# Fitting a Three-Helix Minibinder to a Helical Target

## How the starting design sits

The target is a DIP1984 family protein from *Sporosarcina*, and the sequence shown may be one domain of it. The binder is a 65-residue minibinder.

Target sequence: MKLAEALIARADYQKRIEQLKKRIHMNLKIQEGDEPSEDPNEMLSELADIRQVLTSLIKKVNRTNCEIKFDEERTLADALTERDQLFDQRSLLTKVVDEASQQVGRYSQSEIRIVSTVDVKSIQKQVDQLSKAYREMDTKIQGMNWNIDLLD

Starting design: SVIDELRRLLRRLERGGGYSVKSVIDLMRRAFESSQEAEELVNEVMEEVDGDDEVFEAYHEIFRN

Backbone model:
Amino acid sequence: MKLAEALIARADYQKRIEQLKKRIHMNLKIQEGDEPSEDPNEMLSELADIRQVLTSLIKKVNRTNCEIKFDEERTLADALTERDQLFDQRSLLTKVVDEASQQVGRYSQSEIRIVSTVDVKSIQKQVDQLSKAYREMDTKIQGMNWNIDLLD
Amino acid sequence: SVIDELRRLLRRLERGGGYSVKSVIDLMRRAFESSQEAEELVNEVMEEVDGDDEVFEAYHEIFRN
Repeated sequence: MKLAEALIARADYQKRIEQLKKRIHMNLKIQEGDEPSEDPNEMLSELADIRQVLTSLIKKVNRTNCEIKFDEERTLADALTERDQLFDQRSLLTKVVDEASQQVGRYSQSEIRIVSTVDVKSIQKQVDQLSKAYREMDTKIQGMNWNIDLLD
Repeated sequence: SVIDELRRLLRRLERGGGYSVKSVIDLMRRAFESSQEAEELVNEVMEEVDGDDEVFEAYHEIFRN
């Protein structure tokens, strides 16, 4: 199977586990004389089976990320980490721009002028550069996910 | 189909039309579970809504590996 297909399957198993947990929770107790809609003991057994399959799949995805080369110097895992750091930095700087831009040029309740301590325009340019770097790396990662076979 | 919905959204965005953040996020989730073609259309949508931080964050959460 392709890595992308494994990522989709992983998300599907995770969703099935969450849905199964909810069904188990609703059937743990009943009024005396009633029957549960579903047997929670059978559902707990099914949940354990799904977790075992999901665990095996996660291990294969992790191995694939660590062994497949993104380029001459980096593994796919390295590229994923760098992409995630680009996202985190962009998220931080976006918040900095938003906060630093509020109430600048106004006066506080003590009638002292409020000024920015950072160069907002320079930081906004960095946000734009991070957005571009993220998209370029992510586009390559997404393409690789569809072309790489999941390793055993 | 999610592909047809993505194409309609993309045409609307290319004409300067508005969008619902919730609707875009729903389409991205469905695209992730669908096909490579659907993901490629999401990439085109992301270019049209570049600068929408809420959509960007949702994309990252959906497609992060």

Every structure here is a computed model, and every verdict on binding comes from a score calculated on the predicted interface, not from an experiment.

The binder lies against a surface made from several target helices. On its helix 2, F32 packs against the target's L7 and I8, while E33 forms a salt bridge with the target's K15. On helix 3, Q36 and E39 both meet the target's W146. The loop residue D50 and the helix 4 residue D53 offer negative charge to the target's R135 and R90. Further along helix 4, F56, E57, Y59 and H60 gather around the target's F87 and Y134. The C-terminal tail, F63 to N65, finishes the contact with hydrogen bonds to the target's Q142, R83, R10 and N145.

Each variant below is compared with the working design, which is the starting design until a variant replaces it.

## Helix 2, helix 3 and the C-terminal tail

Consider E33V + R64K. In the working design, E33 holds the target's K15 by a salt bridge, and the backbone of R64 hydrogen-bonds to the target's R83. The variant is predicted to impair binding, so the working design stands. V33 now packs on the target's I8, while K64 keeps the backbone bond. The likely reason is the lost charge pairing with K15, since a valine cannot replace it.

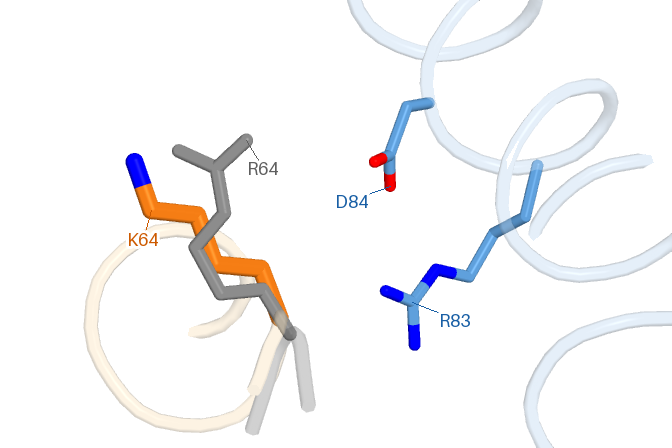
R64K in the binder's tail, with the old side chain gray, the new one orange and the target's R83 and D84 blue. In every panel, a dashed line is a polar contact in that particular model; a bond that most other predictions lack is treated as absent in the text.

The next variant is Q36M + N65H. Q36 packs on the target's W146. N65 packs on the target's L7 and L80, hydrogen-bonds to N145 and uses its backbone to bond R10. Computed binding stays level, and the working design is kept. M36 still covers W146. H65 keeps the R10 bond, adds packing on the target's L76 and exchanges N145 for the target's own N65. Histidine, also polar and able to hydrogen-bond, seems an adequate substitute here.

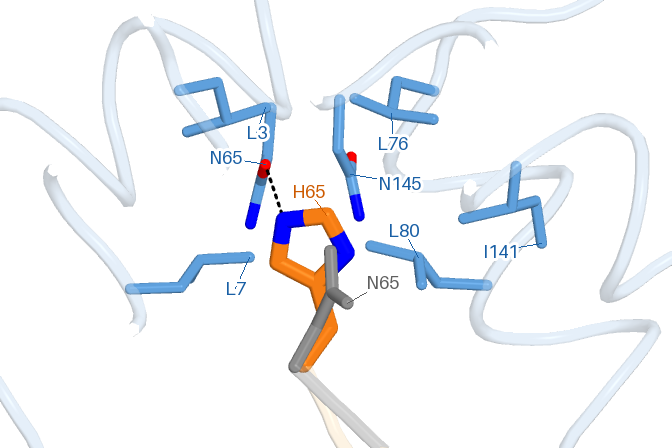
N65H in the binder's tail, with the target's L3, L7, N65, L76, L80, I141 and N145.

Y59Q + R64Y changes helix 4 and the tail together. Y59 packs on the target's Y134 and D138 and also hydrogen-bonds to D138; R64 contributes its backbone bond to R83. Computed binding goes down sharply, and the mutations are dropped. The model no longer places the binder reliably, so there are no new contacts to interpret. Losing the aromatic ring of Y59 is a plausible cause, but R64Y cannot be cleared.

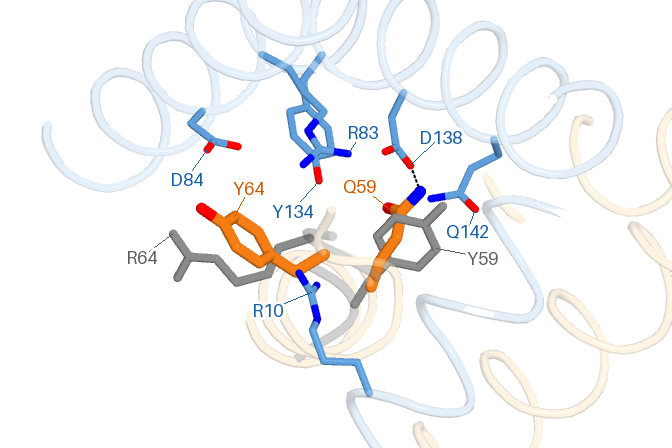
Y59Q and R64Y, with the target's R10, R83, D84, Y134, D138 and Q142.

Q36A + R64K returns to two familiar positions: Q36 against the target's W146, and R64 with its backbone bond to R83. No real change in binding is predicted, and the working design remains. Even the small A36 touches W146, and K64 keeps the backbone bond. Elsewhere, the backbone of D50 now bonds the target's R90, and F63 packs on Q142. Because R64K is harmless in this pairing, suspicion in the earlier E33V + R64K variant falls more heavily on E33V.

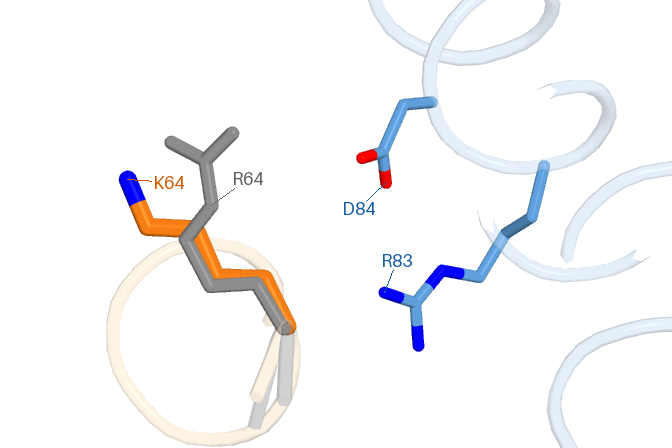
R64K beside the target's R83 and D84.

## Helix 4 and its neighbours

D50N + F56W tests a charge and a ring. D50 forms a salt bridge with the target's R135, and F56 packs on F87, R90 and Y134. Computed binding holds steady, so neither mutation is carried forward. N50 gives up the salt bridge, but its backbone bonds R90. W56 keeps all the old packing and reaches S131 and R135 as well. The larger aromatic surface may offset the lost charge, though the pair cannot show this directly.

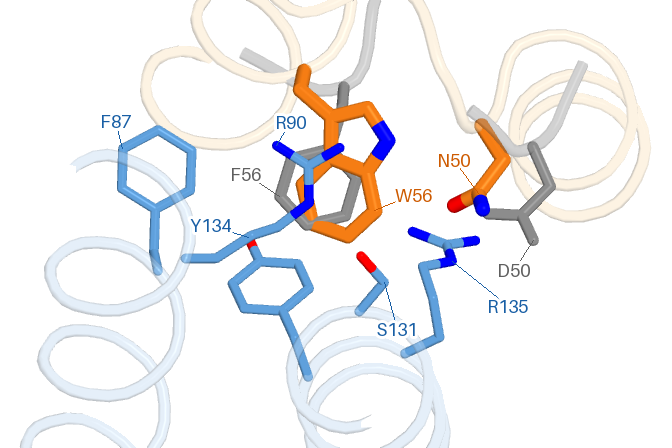
F56W and D50N, with the target's F87, R90, S131, Y134 and R135.

In Q36L + E57Q, the first position again faces the target's W146, and E57 packs on the target's F87. The prediction is a draw, and the working design is retained. L36 continues to pack on W146. Q57 stays on F87 and adds a hydrogen bond to S91, while D53 no longer sits close to the like-charged D98 of the target. A neutral polar side chain appears acceptable at position 57.

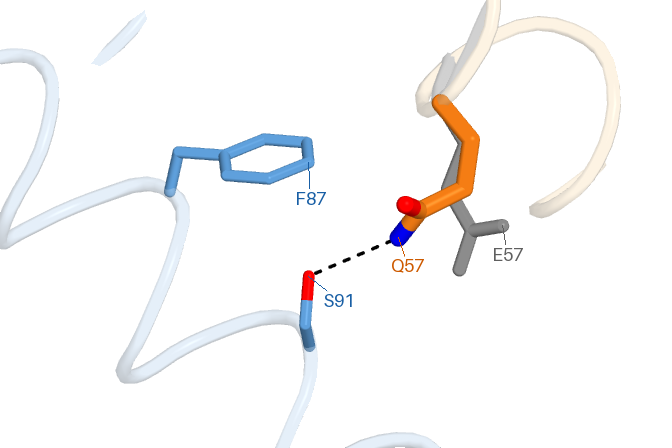
E57Q on helix 4, with the target's F87 and S91.

F32M + Q36F alters two neighbouring contacts: F32 on the target's L7 and I8, and Q36 on W146. This variant is predicted to impair binding and is set aside. F36 still packs on W146, but M32 leaves L7 and I8 for A11. Since position 36 has accepted several side chains, the loss of the F32 ring is the likelier cause.

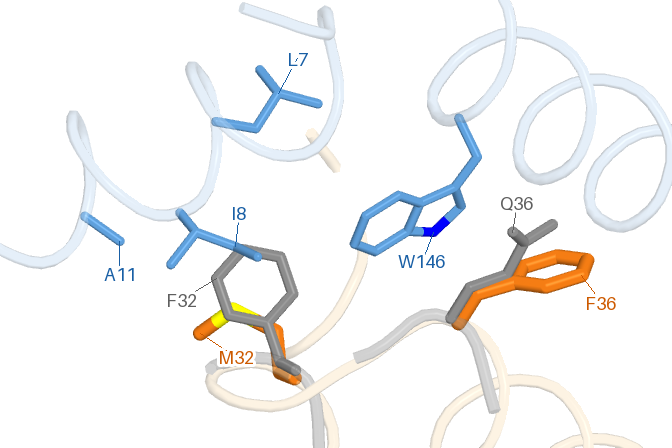
F32M and Q36F, with the target's L7, I8, A11 and W146.

S35V + E57L replaces two polar residues with hydrophobic ones. S35 only grazes the target's W146, whereas E57 packs on F87. Computed binding drops a long way, and the working design is unchanged. With no dependable placement of the binder, the contacts cannot explain the loss. Position 57 accepted glutamine, so the greasy leucine may suit it poorly, but S35V shares the blame.

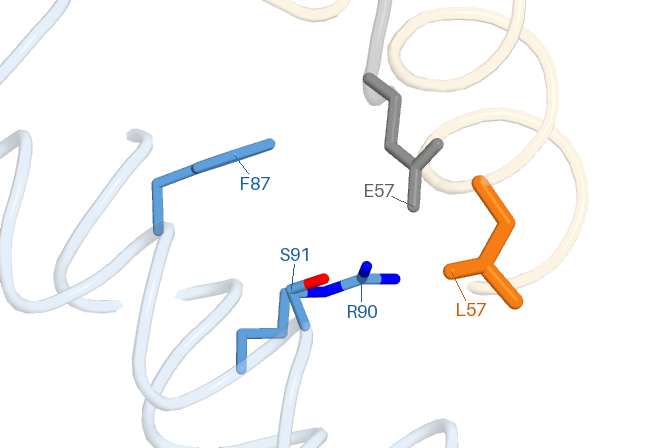
E57L laid onto the earlier design's pose, with the target's F87, R90 and S91.

D53T + H60Y touches both ends of the helix 4 contact. D53 makes a salt bridge with the target's R90 and packs on T94, though it lies near the like-charged D98. H60 packs on D84, F87 and Y134 and hydrogen-bonds to Y134. Binding is predicted to be impaired, so both residues stay as they were. T53 makes only light contact with R90 and T94; Y60 retains its packing but loses the hydrogen bond. A backbone bond from D50 to R90 does not make up the difference. The missing charge at D53 is one likely reason.

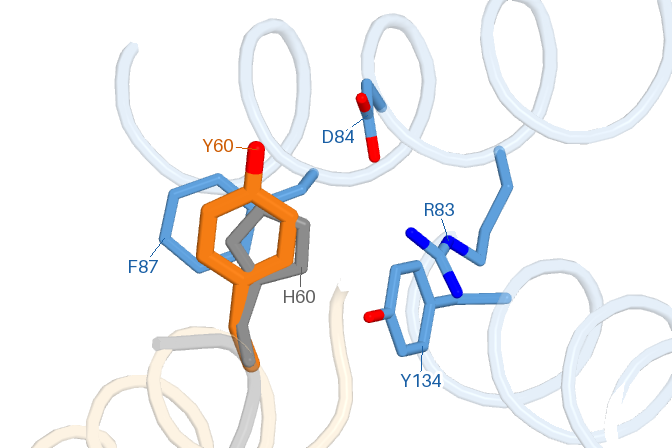
H60Y on helix 4, with the target's R83, D84, F87 and Y134.

F56V + N65D pairs the aromatic centre of helix 4 with the tail. F56 packs on the target's F87, R90 and Y134; N65 packs on L7 and L80 and bonds R10 and N145. Computed binding falls steeply, and the working design stays in place. Once more the binder has no trustworthy position in the model. Valine offers far less surface than the phenylalanine ring, a probable contributor, while the new negative charge at 65 may also matter.

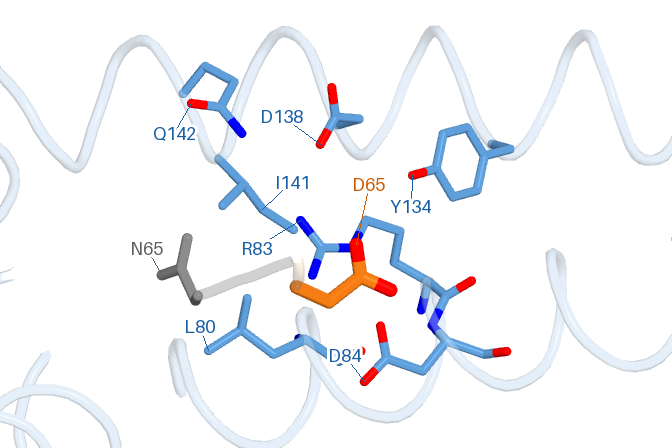
N65D laid onto the earlier design's pose, with the target's L80, R83, D84, Y134, D138, I141 and Q142.

## Helix 3 and the target's W146

E39T + R64K combines a helix 3 mutation with the now familiar tail change. E39 packs on the target's W146 and hydrogen-bonds to it; R64 bonds R83 through its backbone. The variant is predicted to improve binding and becomes the working design. T39 turns from W146 to pack on Q142, K64 only brushes R10 and R83, D50 gains a backbone bond to R90, and F63 packs on Q142. An uncharged side chain may suit the W146 and Q142 surface better than glutamate. R64K made no difference beside Q36A, which points towards E39T without proving it.

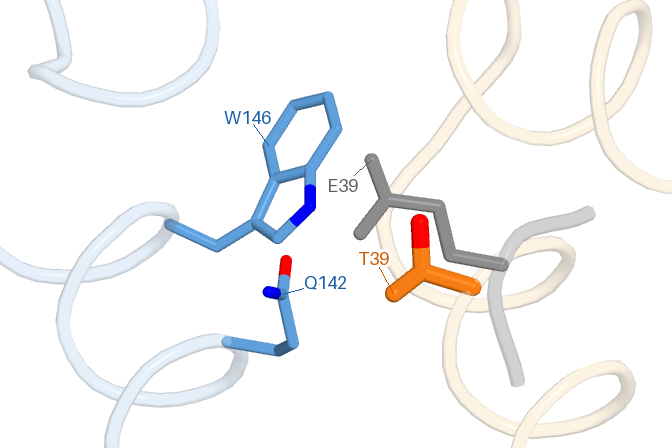
E39T on helix 3, with the target's Q142 and W146.

Built on that new working design, S35A + F56L returns to helix 4. S35 has only a slight contact with the target's W146, while F56 packs on F87, R90, S131 and Y134. Computed binding goes down heavily, and the variant is rejected. A35 has no steady contact, and L56 keeps F87 and R90 but loses S131 and Y134. T39 also leaves Q142, and Y59 leaves Y134. Leucine lacks the flat aromatic ring that phenylalanine and tryptophan share, a reasonable explanation for the poorer fit.

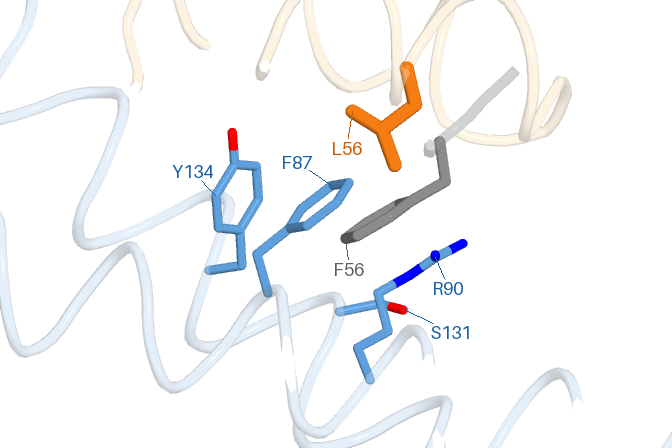
F56L on helix 4, with the target's F87, R90, S131 and Y134.

N43Q + M46L works further along helix 3. N43 lightly touches the target's R135 and T139, and M46 lightly touches R135. Computed binding goes up, and both mutations enter the working design. Q43 now packs on Q142, and L46 packs on R135. The longer glutamine probably helps position 43 reach its new partner; how much each mutation contributes is unresolved.

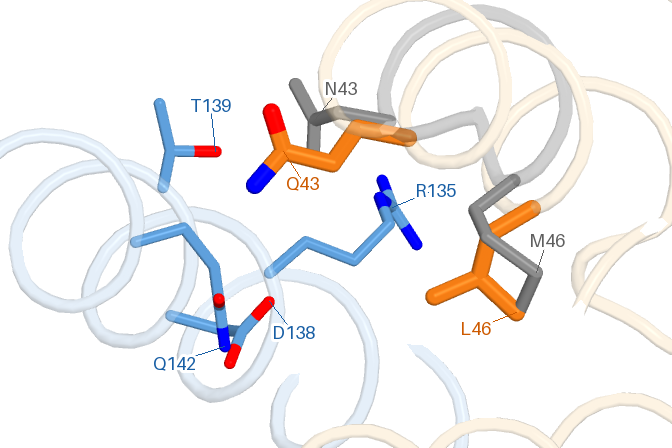
N43Q and M46L on helix 3, with the target's R135, D138, T139 and Q142.

## Across helices 2, 3 and 4

V21T + E57K joins a residue away from the interface to one within it. V21 has no steady target contact; E57 packs on the target's F87. The variant is predicted to improve binding and is adopted. T21 still touches nothing steadily, and K57 remains on F87. The binder's N65 gains a hydrogen bond to the target's N65, and D53 is no longer close to D98. These small changes do not fully explain the gain, although E57K, being at the interface, is the more likely source.

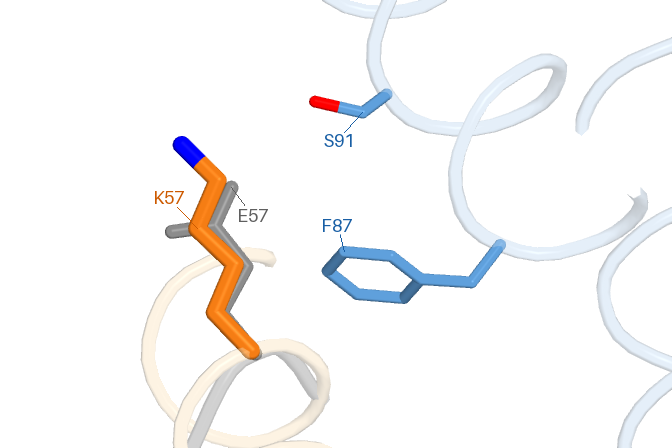
E57K on helix 4, with the target's F87 and S91.

T39V + E47A trims polarity from helix 3. T39 packs on the target's Q142, and E47 packs on R135. Computed binding is essentially unchanged, so T39 and E47 remain. V39 and A47 preserve those contacts, and D50 now packs on R135 too. Valine is close to threonine in size, which probably explains why it fits equally well.

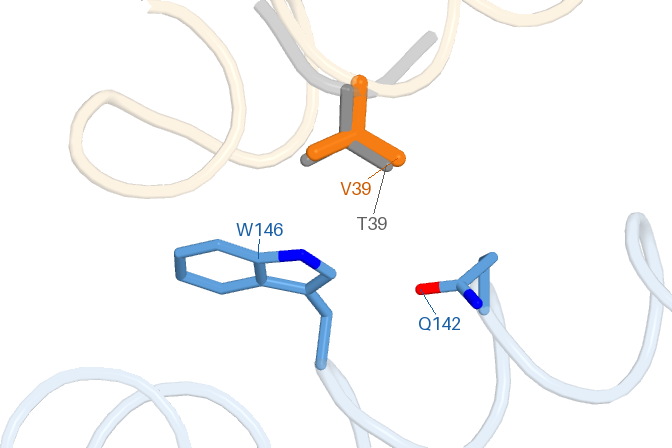
T39V on helix 3, with the target's Q142 and W146.

E33A + H60R removes one charge and adds another. E33 pairs with the target's K15; H60 packs on D84, F87 and Y134 and hydrogen-bonds to Y134. Binding is predicted to be severely impaired, and the mutations are discarded. A33 barely meets I8. R60 gains a salt bridge with D88 but keeps only F87 from its former packing. L46 loses R135, and D53 loses its salt bridge with R90, although D50 forms one there. The lost K15 pairing is a likely part of the cause.

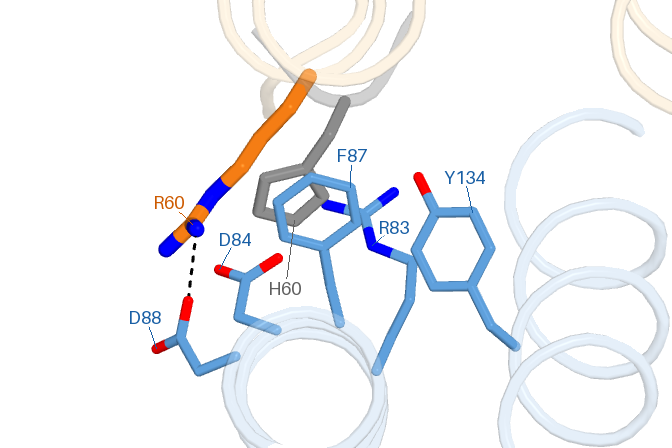
H60R on helix 4, with the target's R83, D84, F87, D88 and Y134.

K57W + K64Y puts aromatic rings at two lysine positions. K57 packs on the target's F87, while K64 lightly touches L7, R10 and R83. Computed binding goes down, and the working design keeps both lysines. W57 still packs on F87, and Y64 packs on R10, so the local contacts do not explain the loss. Elsewhere, D53 loses T94 and D50 comes close to the like-charged D128, which may contribute.

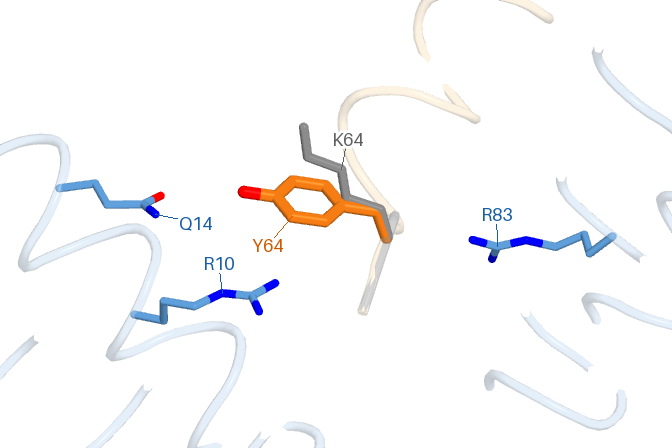
K64Y in the binder's tail, with the target's R10, Q14 and R83.

The best design is therefore the working design carrying V21T, E39T, N43Q, M46L, E57K and R64K. It is predicted to bind far better than the starting design, and its modelled interface is confident.

Final design: SVIDELRRLLRRLERGGGYSTKSVIDLMRRAFESSQEATELVQEVLEEVDGDDEVFKAYHEIFKN

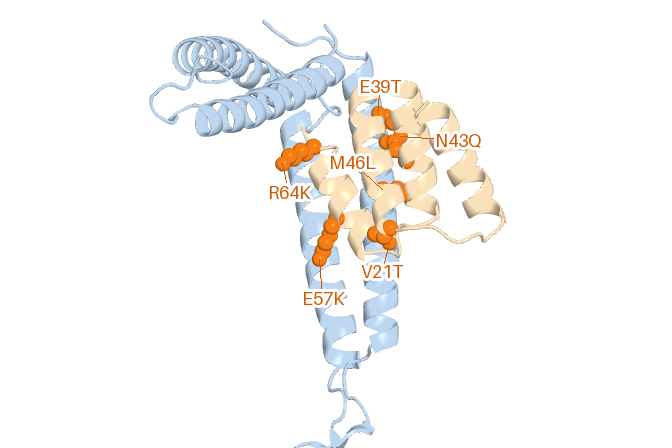
The whole final complex, with the target pale blue, the binder pale orange and the side chains that differ from the start as orange spheres.

## What this target wants from a binder

The predictions favor an aromatic anchor at position 56, against the target's F87, R90 and Y134. Phenylalanine and tryptophan hold up there; valine and leucine appear only in variants that fare much worse. They also favor keeping F32 on L7 and I8, Y59 on Y134 and D138, and H60 on F87 and Y134, though every replacement at these positions was tested alongside another mutation.

Charge should answer charge. E33 suits the target's K15, and D53 suits R90; variants without either are predicted to bind less well. D50 is more forgiving, since asparagine was tolerated beside F56W.

Helix 3 offers more freedom. Position 36 accepts methionine, alanine or leucine against W146, and phenylalanine also keeps that contact. At position 39, threonine or valine looks preferable to glutamate. Glutamine at 43 and leucine at 46 are favored as a pair.

At position 57, lysine is favored and glutamine tolerated, while leucine and tryptophan are best avoided. In the tail, asparagine or histidine suits position 65, with aspartate a risk. Lysine serves well at 64, whereas tyrosine appears only in weaker variants. Each of these cautions comes from paired mutations, so they are guides for the next design rather than settled rules.